User: The target is a MerR family DNA-binding transcriptional regulator from Actinomycetota.

Target sequence: MESSSAYTALLTPAEVARLFRVDPKTVTRWAQSGKLSPLRTLGGHRRYRREEVERLLTESTGEDAN

Starting nanobody, numbered sequentially: DVQLVESGGGLVQPGGSLRLSCAASGFTFSTSTMGWFRQAPGKEREFIGAIVWDIGYKFYAVSEWGRFTISRDNSKNTLYLQMNSLRPEDTAVYYCAALRVDESRGDEPSWYWGQGTLVTVSS

In silico complex, binder last:
């Protein structure tokens, strides 16, 4: 979905889970292990910085396809 | 076997446009996230953006805004990268990639990579 709201500085835990196709518990484990550093809103809800999510994507290793 | 085959690279003048394609097979797209990376000579591989296939959600790198657009064609199992207003610094090998999170290895995300297609932006 390419919309004006798709590029934000902060992502919710649900948005991170959707991006990586993982259970939200996995995102929680990443935060607890230090792979992501959560921010909190005034209401206590977690958010993640886009640049940190991008770093997690970029630091991943992989296999050649084929 | 997972196969990712990029095409559409070549020589293009500054200010020009180019559309890259990635034909993908050997896995189920409906629950996949796919993306594009690039690697310029002497530099680290750089993330461009990704798309969550089934819902079309797009996530672009912070440094990449406005010039590149990711799209897909479900009927052809093909991922696209539209590149506009190209500059010499966009010269790189461009890689299609499919994201995998391996639960047996502690849920670490990893990518399957294609072979890459070279884009050269020069006068």

Expert: The structures and every effect on binding come from a model's assessment of the interface, so they are computed rather than measured.

User: What does E108R+W111R do?

Expert: Binder Glu108 forms a salt bridge with target Lys35, while Trp111 rests on target Leu57 and pairs with the backbone of Thr61 and Glu63. Predicted affinity holds level, so the starting design remains the incumbent. Arg108 loses the bridge, but Arg111 lies against target Thr58 and Glu59 and hydrogen-bonds to their backbone, which may compensate.

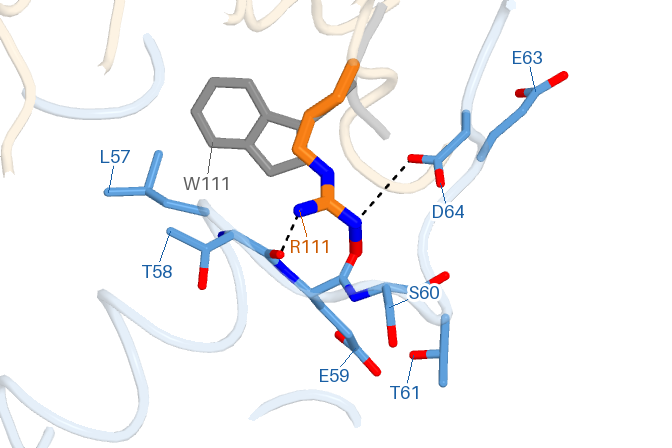
W111R near target Leu57, Thr58 and Glu59, with the old side chain gray, the new one orange and target residues blue. Throughout, dashed lines are the polar contacts of just the one model drawn; the discussion ignores those that don't recur across predictions.

User: How about S32K+L99G?

Expert: Binder Ser32 grazes target Arg21, and Leu99 sits against target Phe20. The pair is predicted to be harmless but is not adopted. Lys32 stays peripheral, Gly99 makes no lasting contact, and binder Trp113 loses its backbone pairing. The leucine appears dispensable in this design.

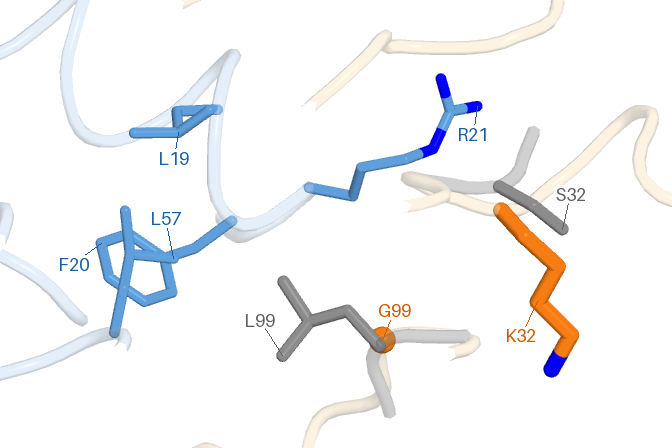
L99G and S32K near target Phe20 and Arg21.

User: And S32M+V101Y?

Expert: Binder Ser32 only brushes target Arg21, while Val101 touches target Val22. Predicted affinity rises, making this the incumbent. Tyr101 spans target Arg21 and Val22, whereas Met32 hardly engages. The added surface may outweigh losing the bridge to target Lys35, though neither change is isolated.

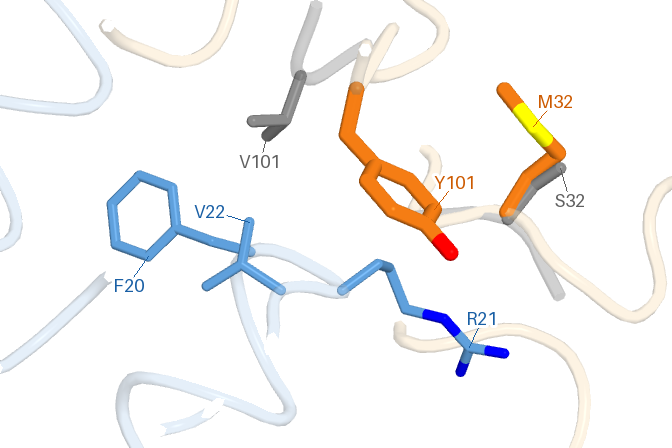
V101Y and S32M beside target Phe20, Arg21 and Val22.

User: What happens with R100F+W111S?

Expert: Binder Arg100 forms a salt bridge with target Glu63, and Trp111 covers target Leu57 and Ser60. This step is predicted to weaken binding and is dropped. No reliable pose emerges, so lost charge pairing and lost bulk are only plausible explanations.

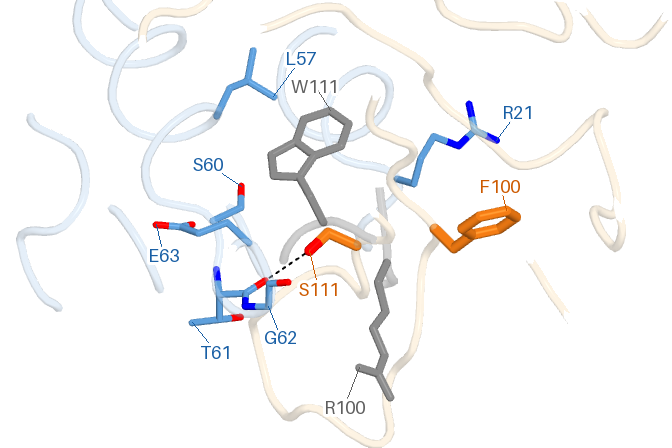
W111S and R100F near target Leu57, Ser60 and Glu63.

User: What about T31E+W111T?

Expert: The backbone of binder Thr31 hydrogen-bonds to target Arg21, and Trp111 leans on target Leu57. The variant is less likely to bind, by the model, and the incumbent stays. Its placement is uncertain. Threonine, like serine, may be too short at 111 to reach where tryptophan or arginine can.

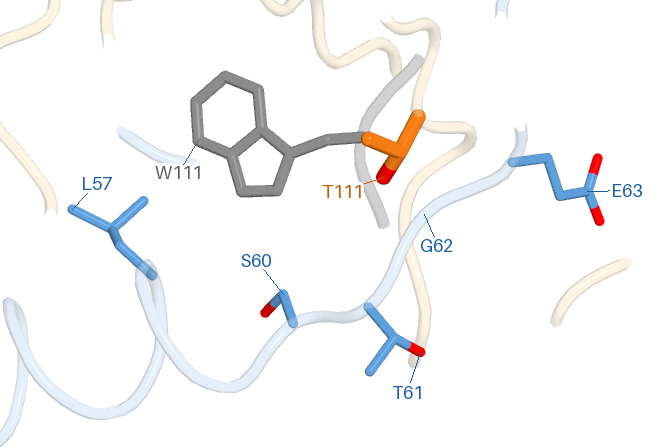
W111T laid onto the incumbent's pose, near target Leu57 and Ser60.

User: How does D54E+S110R fare?

Expert: Binder Asp54 pairs with the charge of target Arg21, while Ser110 skims target Ser60 to Gly62. Predicted binding is about the same, leaving the incumbent in place. Glu54 preserves the salt bridge and Arg110 finds no steady partner, suggesting that either acid serves at 54.

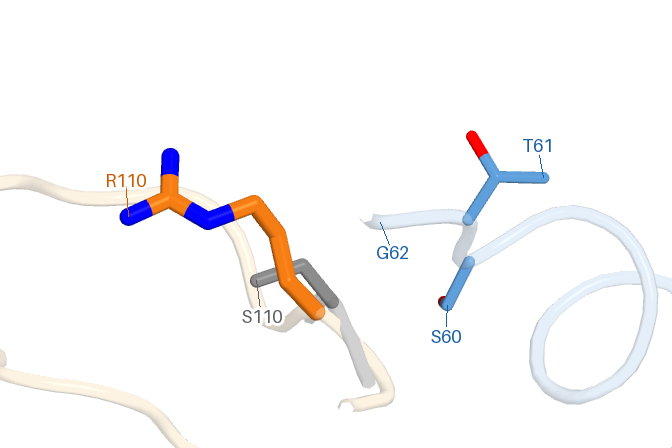
S110R beside target Ser60, Thr61 and Gly62.

User: What does Y57P+F59L do?

Expert: Binder Tyr57 scarcely meets target Leu11, but Phe59 nestles among target Leu11, Leu19, Arg50, Val53, Glu54 and Leu57. Predicted affinity falls sharply, and the pair is discarded. There is no dependable pose. Leucine may underfill that largely hydrophobic pocket, and proline may distort the binder's strand.

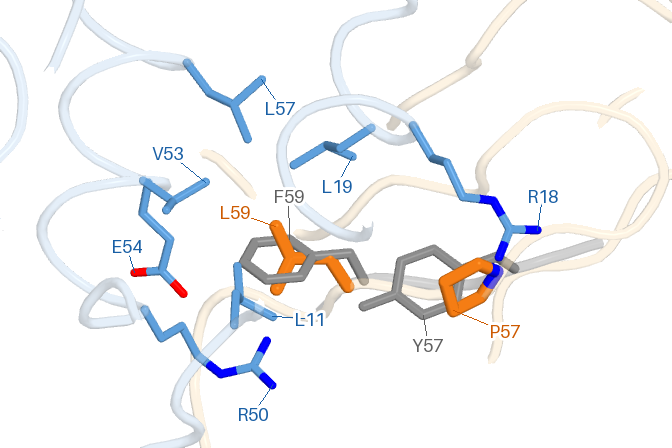
F59L and Y57P near target Leu11, Leu19, Val53 and Leu57.

User: And D54E+P109G?

Expert: Binder Asp54 bridges to target Arg21, and Pro109 lies against target Phe20 and Trp30. This is predicted to be very harmful and is not kept. The model cannot settle on a pose. Since Glu54 is tolerated earlier, suspicion falls on glycine, which removes nonpolar surface and loosens the loop.

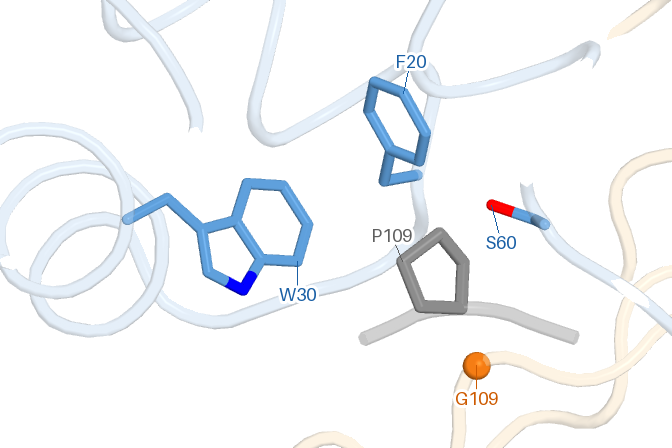
P109G laid onto the incumbent's pose, near target Phe20, Trp30 and Ser60.

User: What about M34L+P109I?

Expert: Binder Met34 has no stable target contact, while Pro109 meets the rings of target Phe20 and Trp30. The step is predicted to strengthen binding and becomes the incumbent. Ile109 keeps both rings and adds target Leu56, and binder Phe37 and Phe47 reach target Thr58. Isoleucine probably fills the hydrophobic patch better, although Leu34, still out of contact, could help indirectly.

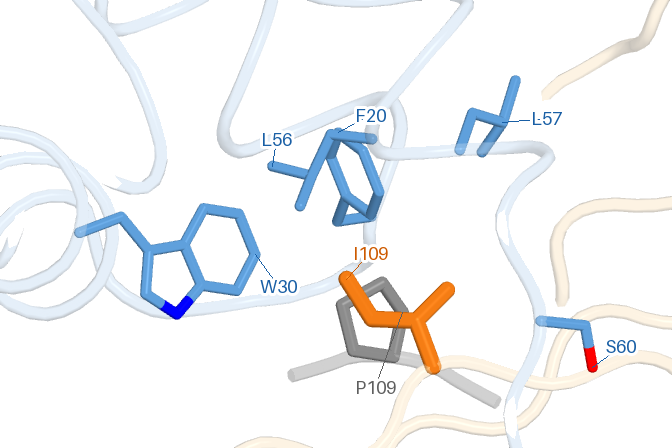
P109I among target Phe20, Trp30 and Leu56.

User: What comes of S30Y+Y101Q?

Expert: Binder Ser30 grazes target Arg21. Tyr101 now covers target Val22, Thr26 and Trp30 and hydrogen-bonds to Arg29. The changes are predicted to diminish binding greatly, so the incumbent stands. Tyr30 remains marginal, and Gln101 rests only on target Arg21, suggesting that lost nonpolar coverage is costly.

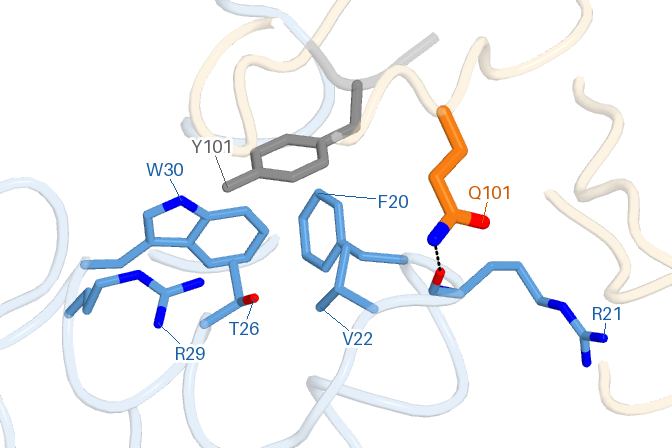
Y101Q near target Arg21, Val22, Thr26 and Trp30.

User: How about I55V+D107I?

Expert: Binder Ile55 touches target Arg18, while Asp107 forms a salt bridge with target Arg29 and contacts Trp30 and Lys35. Predicted affinity falls, and neither change is retained. Val55 keeps its contact but Ile107 disengages, so the likelier cause is removing an acid from a basic patch.

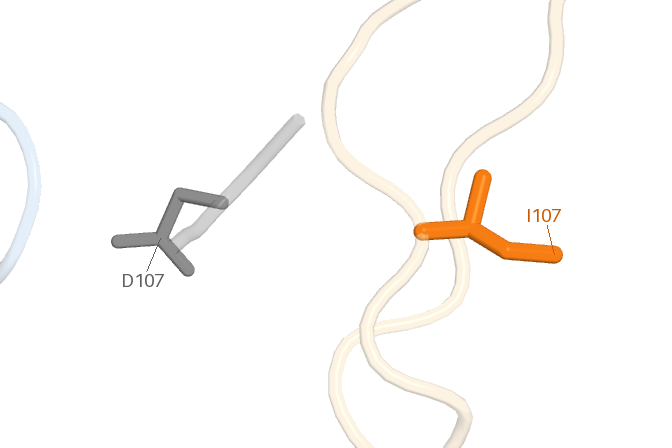
D107I with the old binder laid onto the new pose, and no target residue close enough to draw.

User: And T33K+E108L?

Expert: Binder Thr33 hydrogen-bonds to the target backbone at Leu19, and Glu108 does so at Gly62 while touching target Thr61. By the model, this variant is far less likely to bind, and it is set aside. No trustworthy pose results. Lysine may crowd a site suited to threonine, and leucine's side chain cannot hydrogen-bond.

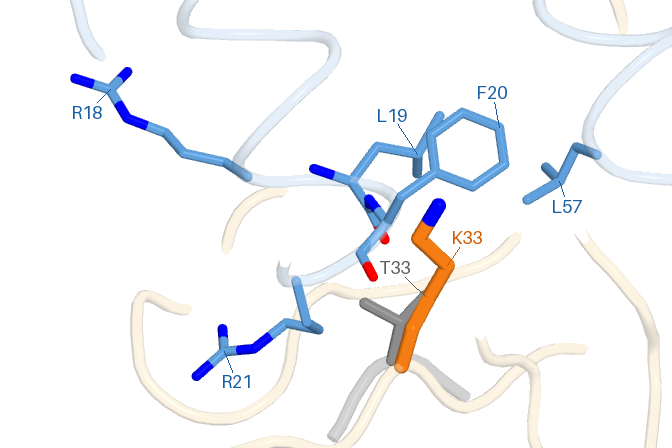
T33K laid onto the incumbent's pose, near target Leu19, Phe20 and Arg21.

User: What does T31K+D54S do?

Expert: Both binder residues hold target Arg21, Thr31 through its backbone and Asp54 through a salt bridge. The pair is predicted to be harmful and is dropped. Lys31 keeps the backbone bond, while Ser54 offers only a neutral hydrogen bond. Removing negative charge and adding positive charge probably suits the arginine poorly.

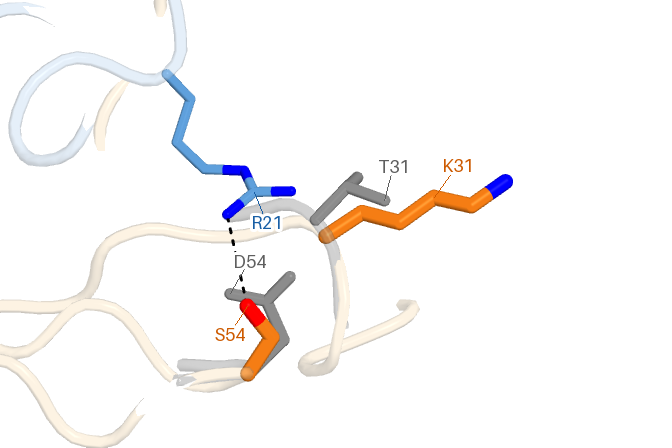
T31K and D54S around target Arg21.

User: What about Y101V+E108R?

Expert: Binder Tyr101 contacts target Val22, Thr26, Arg29 and Trp30, and Glu108 meets target Thr61 and Gly62. This step is predicted to boost binding and becomes the incumbent. Val101 tucks against target Phe20 and Val22, while Arg108 just brushes target Asp64. Binder Glu103 trades its bridge to target Arg29 for contact with Val22 and hydrogen bonds to Thr26 and the Asp23 backbone. Valine may make room for that arrangement in this background, but the changes share the credit.

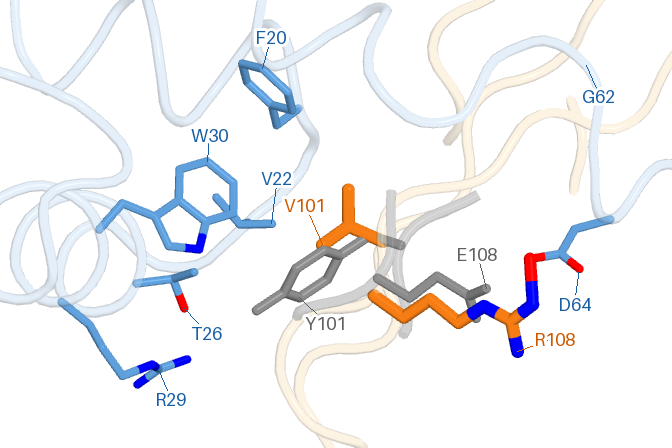
Y101V and E108R near target Phe20, Val22, Trp30 and Asp64.

User: How does L99Y+V101Y fare?

Expert: Binder Leu99 lies on target Phe20 and Leu57, and Val101 on target Phe20 and Val22. Predicted affinity falls, so the incumbent holds. Tyr99 keeps its partners and bonds to the target's Phe20 backbone, and Tyr101 regains target Thr26 and Trp30. However, binder Glu103 returns to target Arg29, and its lost hydrogen bonds may matter more than the added surface.

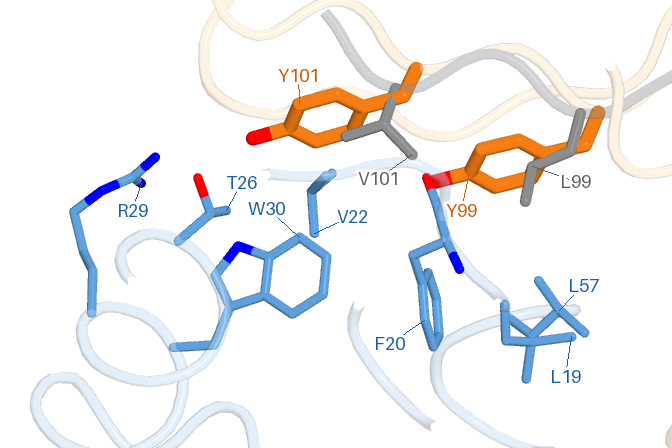
V101Y and L99Y near target Phe20, Val22, Trp30 and Leu57.

User: And F59Y+L99R?

Expert: Binder Phe59 fills the pocket around target Leu19 and Val53, while Leu99 touches target Phe20 and Leu57. The pair is predicted to weaken binding severely and is discarded. The pose is unresolved, but burying a hydroxyl or a charge against these nonpolar residues could be expensive.

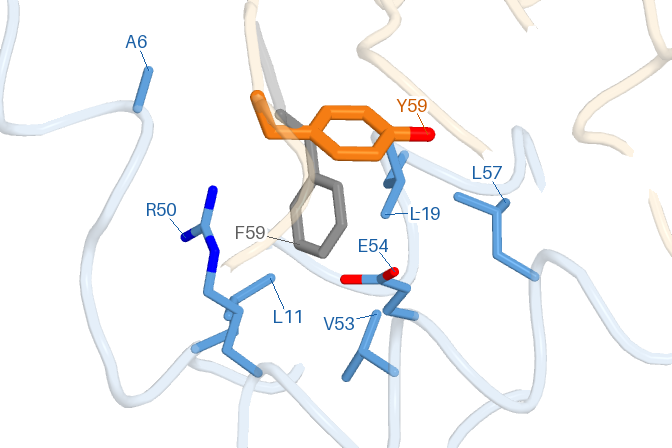
F59Y laid onto the incumbent's pose, among target Leu11, Leu19, Val53 and Leu57.

User: What happens with D54Q+W111F?

Expert: Binder Asp54 bridges to target Arg21, and Trp111 rests on target Leu57 and hydrogen-bonds to its backbone. This is predicted to diminish binding and is not adopted. Gln54 hardly reaches the arginine. Phe111 contacts target Leu57, Ser60 and Thr61 but lacks tryptophan's hydrogen-bond donor. Either polar loss could be responsible.

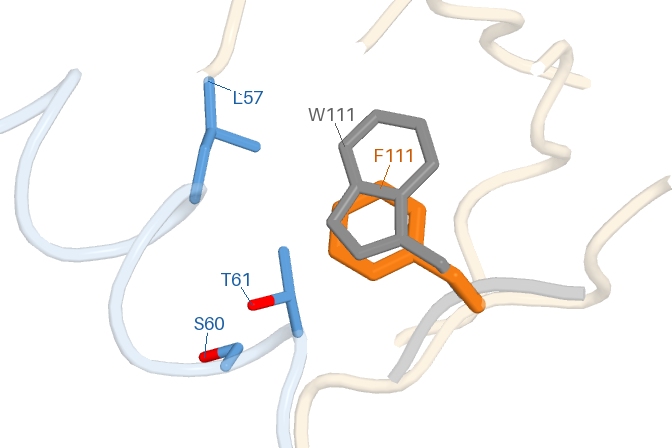
W111F beside target Leu57, Ser60 and Thr61.

User: What about L99N+E103D?

Expert: Binder Leu99 sits against target Phe20 and Leu57, and Glu103 engages target Val22, Asp23 and Thr26. Predicted affinity falls steeply, and the incumbent stays. The pose shifts: Asn99 bonds to the target's Leu57 backbone, Asp103 loses contact, and binder Thr33 releases target Leu19. Aspartate may be too short, and asparagine may pull the loop out of position.

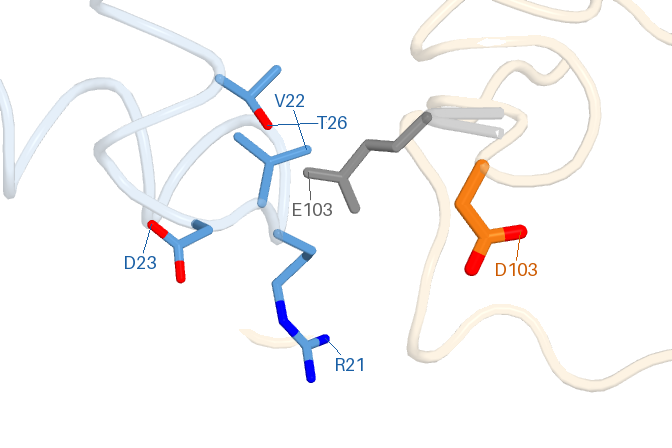
E103D near target Val22, Asp23 and Thr26.

User: Which design comes out best, and what does this target want?

Expert: The best carries S32M+M34L+E108R+P109I, with Val101 restored. By the model, it is far more likely to bind than the start, though its interface is predicted with only moderate confidence.

Final sequence: DVQLVESGGGLVQPGGSLRLSCAASGFTFSTMTLGWFRQAPGKEREFIGAIVWDIGYKFYAVSEWGRFTISRDNSKNTLYLQMNSLRPEDTAVYYCAALRVDESRGDRISWYWGQGTLVTVSS

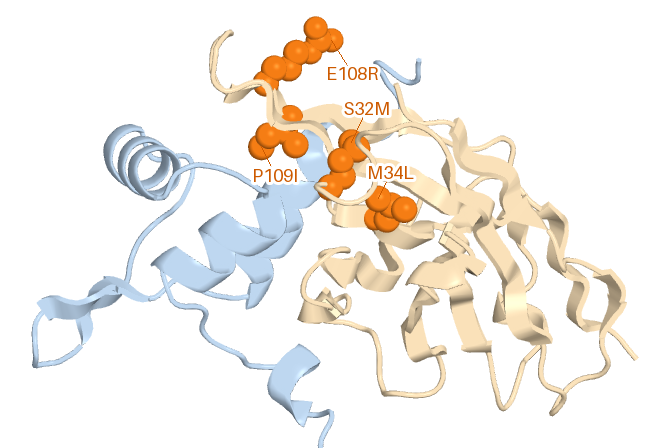
The whole final complex, with the target pale blue, the binder pale orange and side chains that differ from the start as orange spheres.

The predictions favor a hydrophobic center. Binder Phe59 fills the pocket lined by target Leu11, Leu19, Val53 and Leu57, and binder Ile109 covers target Phe20, Trp30 and Leu56. Binder Leu99 and Val101 flank target Phe20, though the preference between valine and tyrosine at 101 seems to depend on the accompanying changes. The binder's framework adds Phe37 and Phe47 against target Thr58.

Around that center, they favor polar groups with suitable charge and reach: an acid at binder 54 for target Arg21, Asp107 for target Arg29, and Glu103 for target Asp23 and Thr26. Binder Thr33 and Trp111 hydrogen-bond to the target's backbone.

Because every step pairs two changes, individual preferences remain inferences. The predictions argue against proline at binder 57, leucine or tyrosine at 59, glycine at 109, lysine at 33, arginine or asparagine at 99, glutamine at 101 and short side chains at 111. They also discourage shortening Glu103 or neutralizing the acids that face the target's arginines.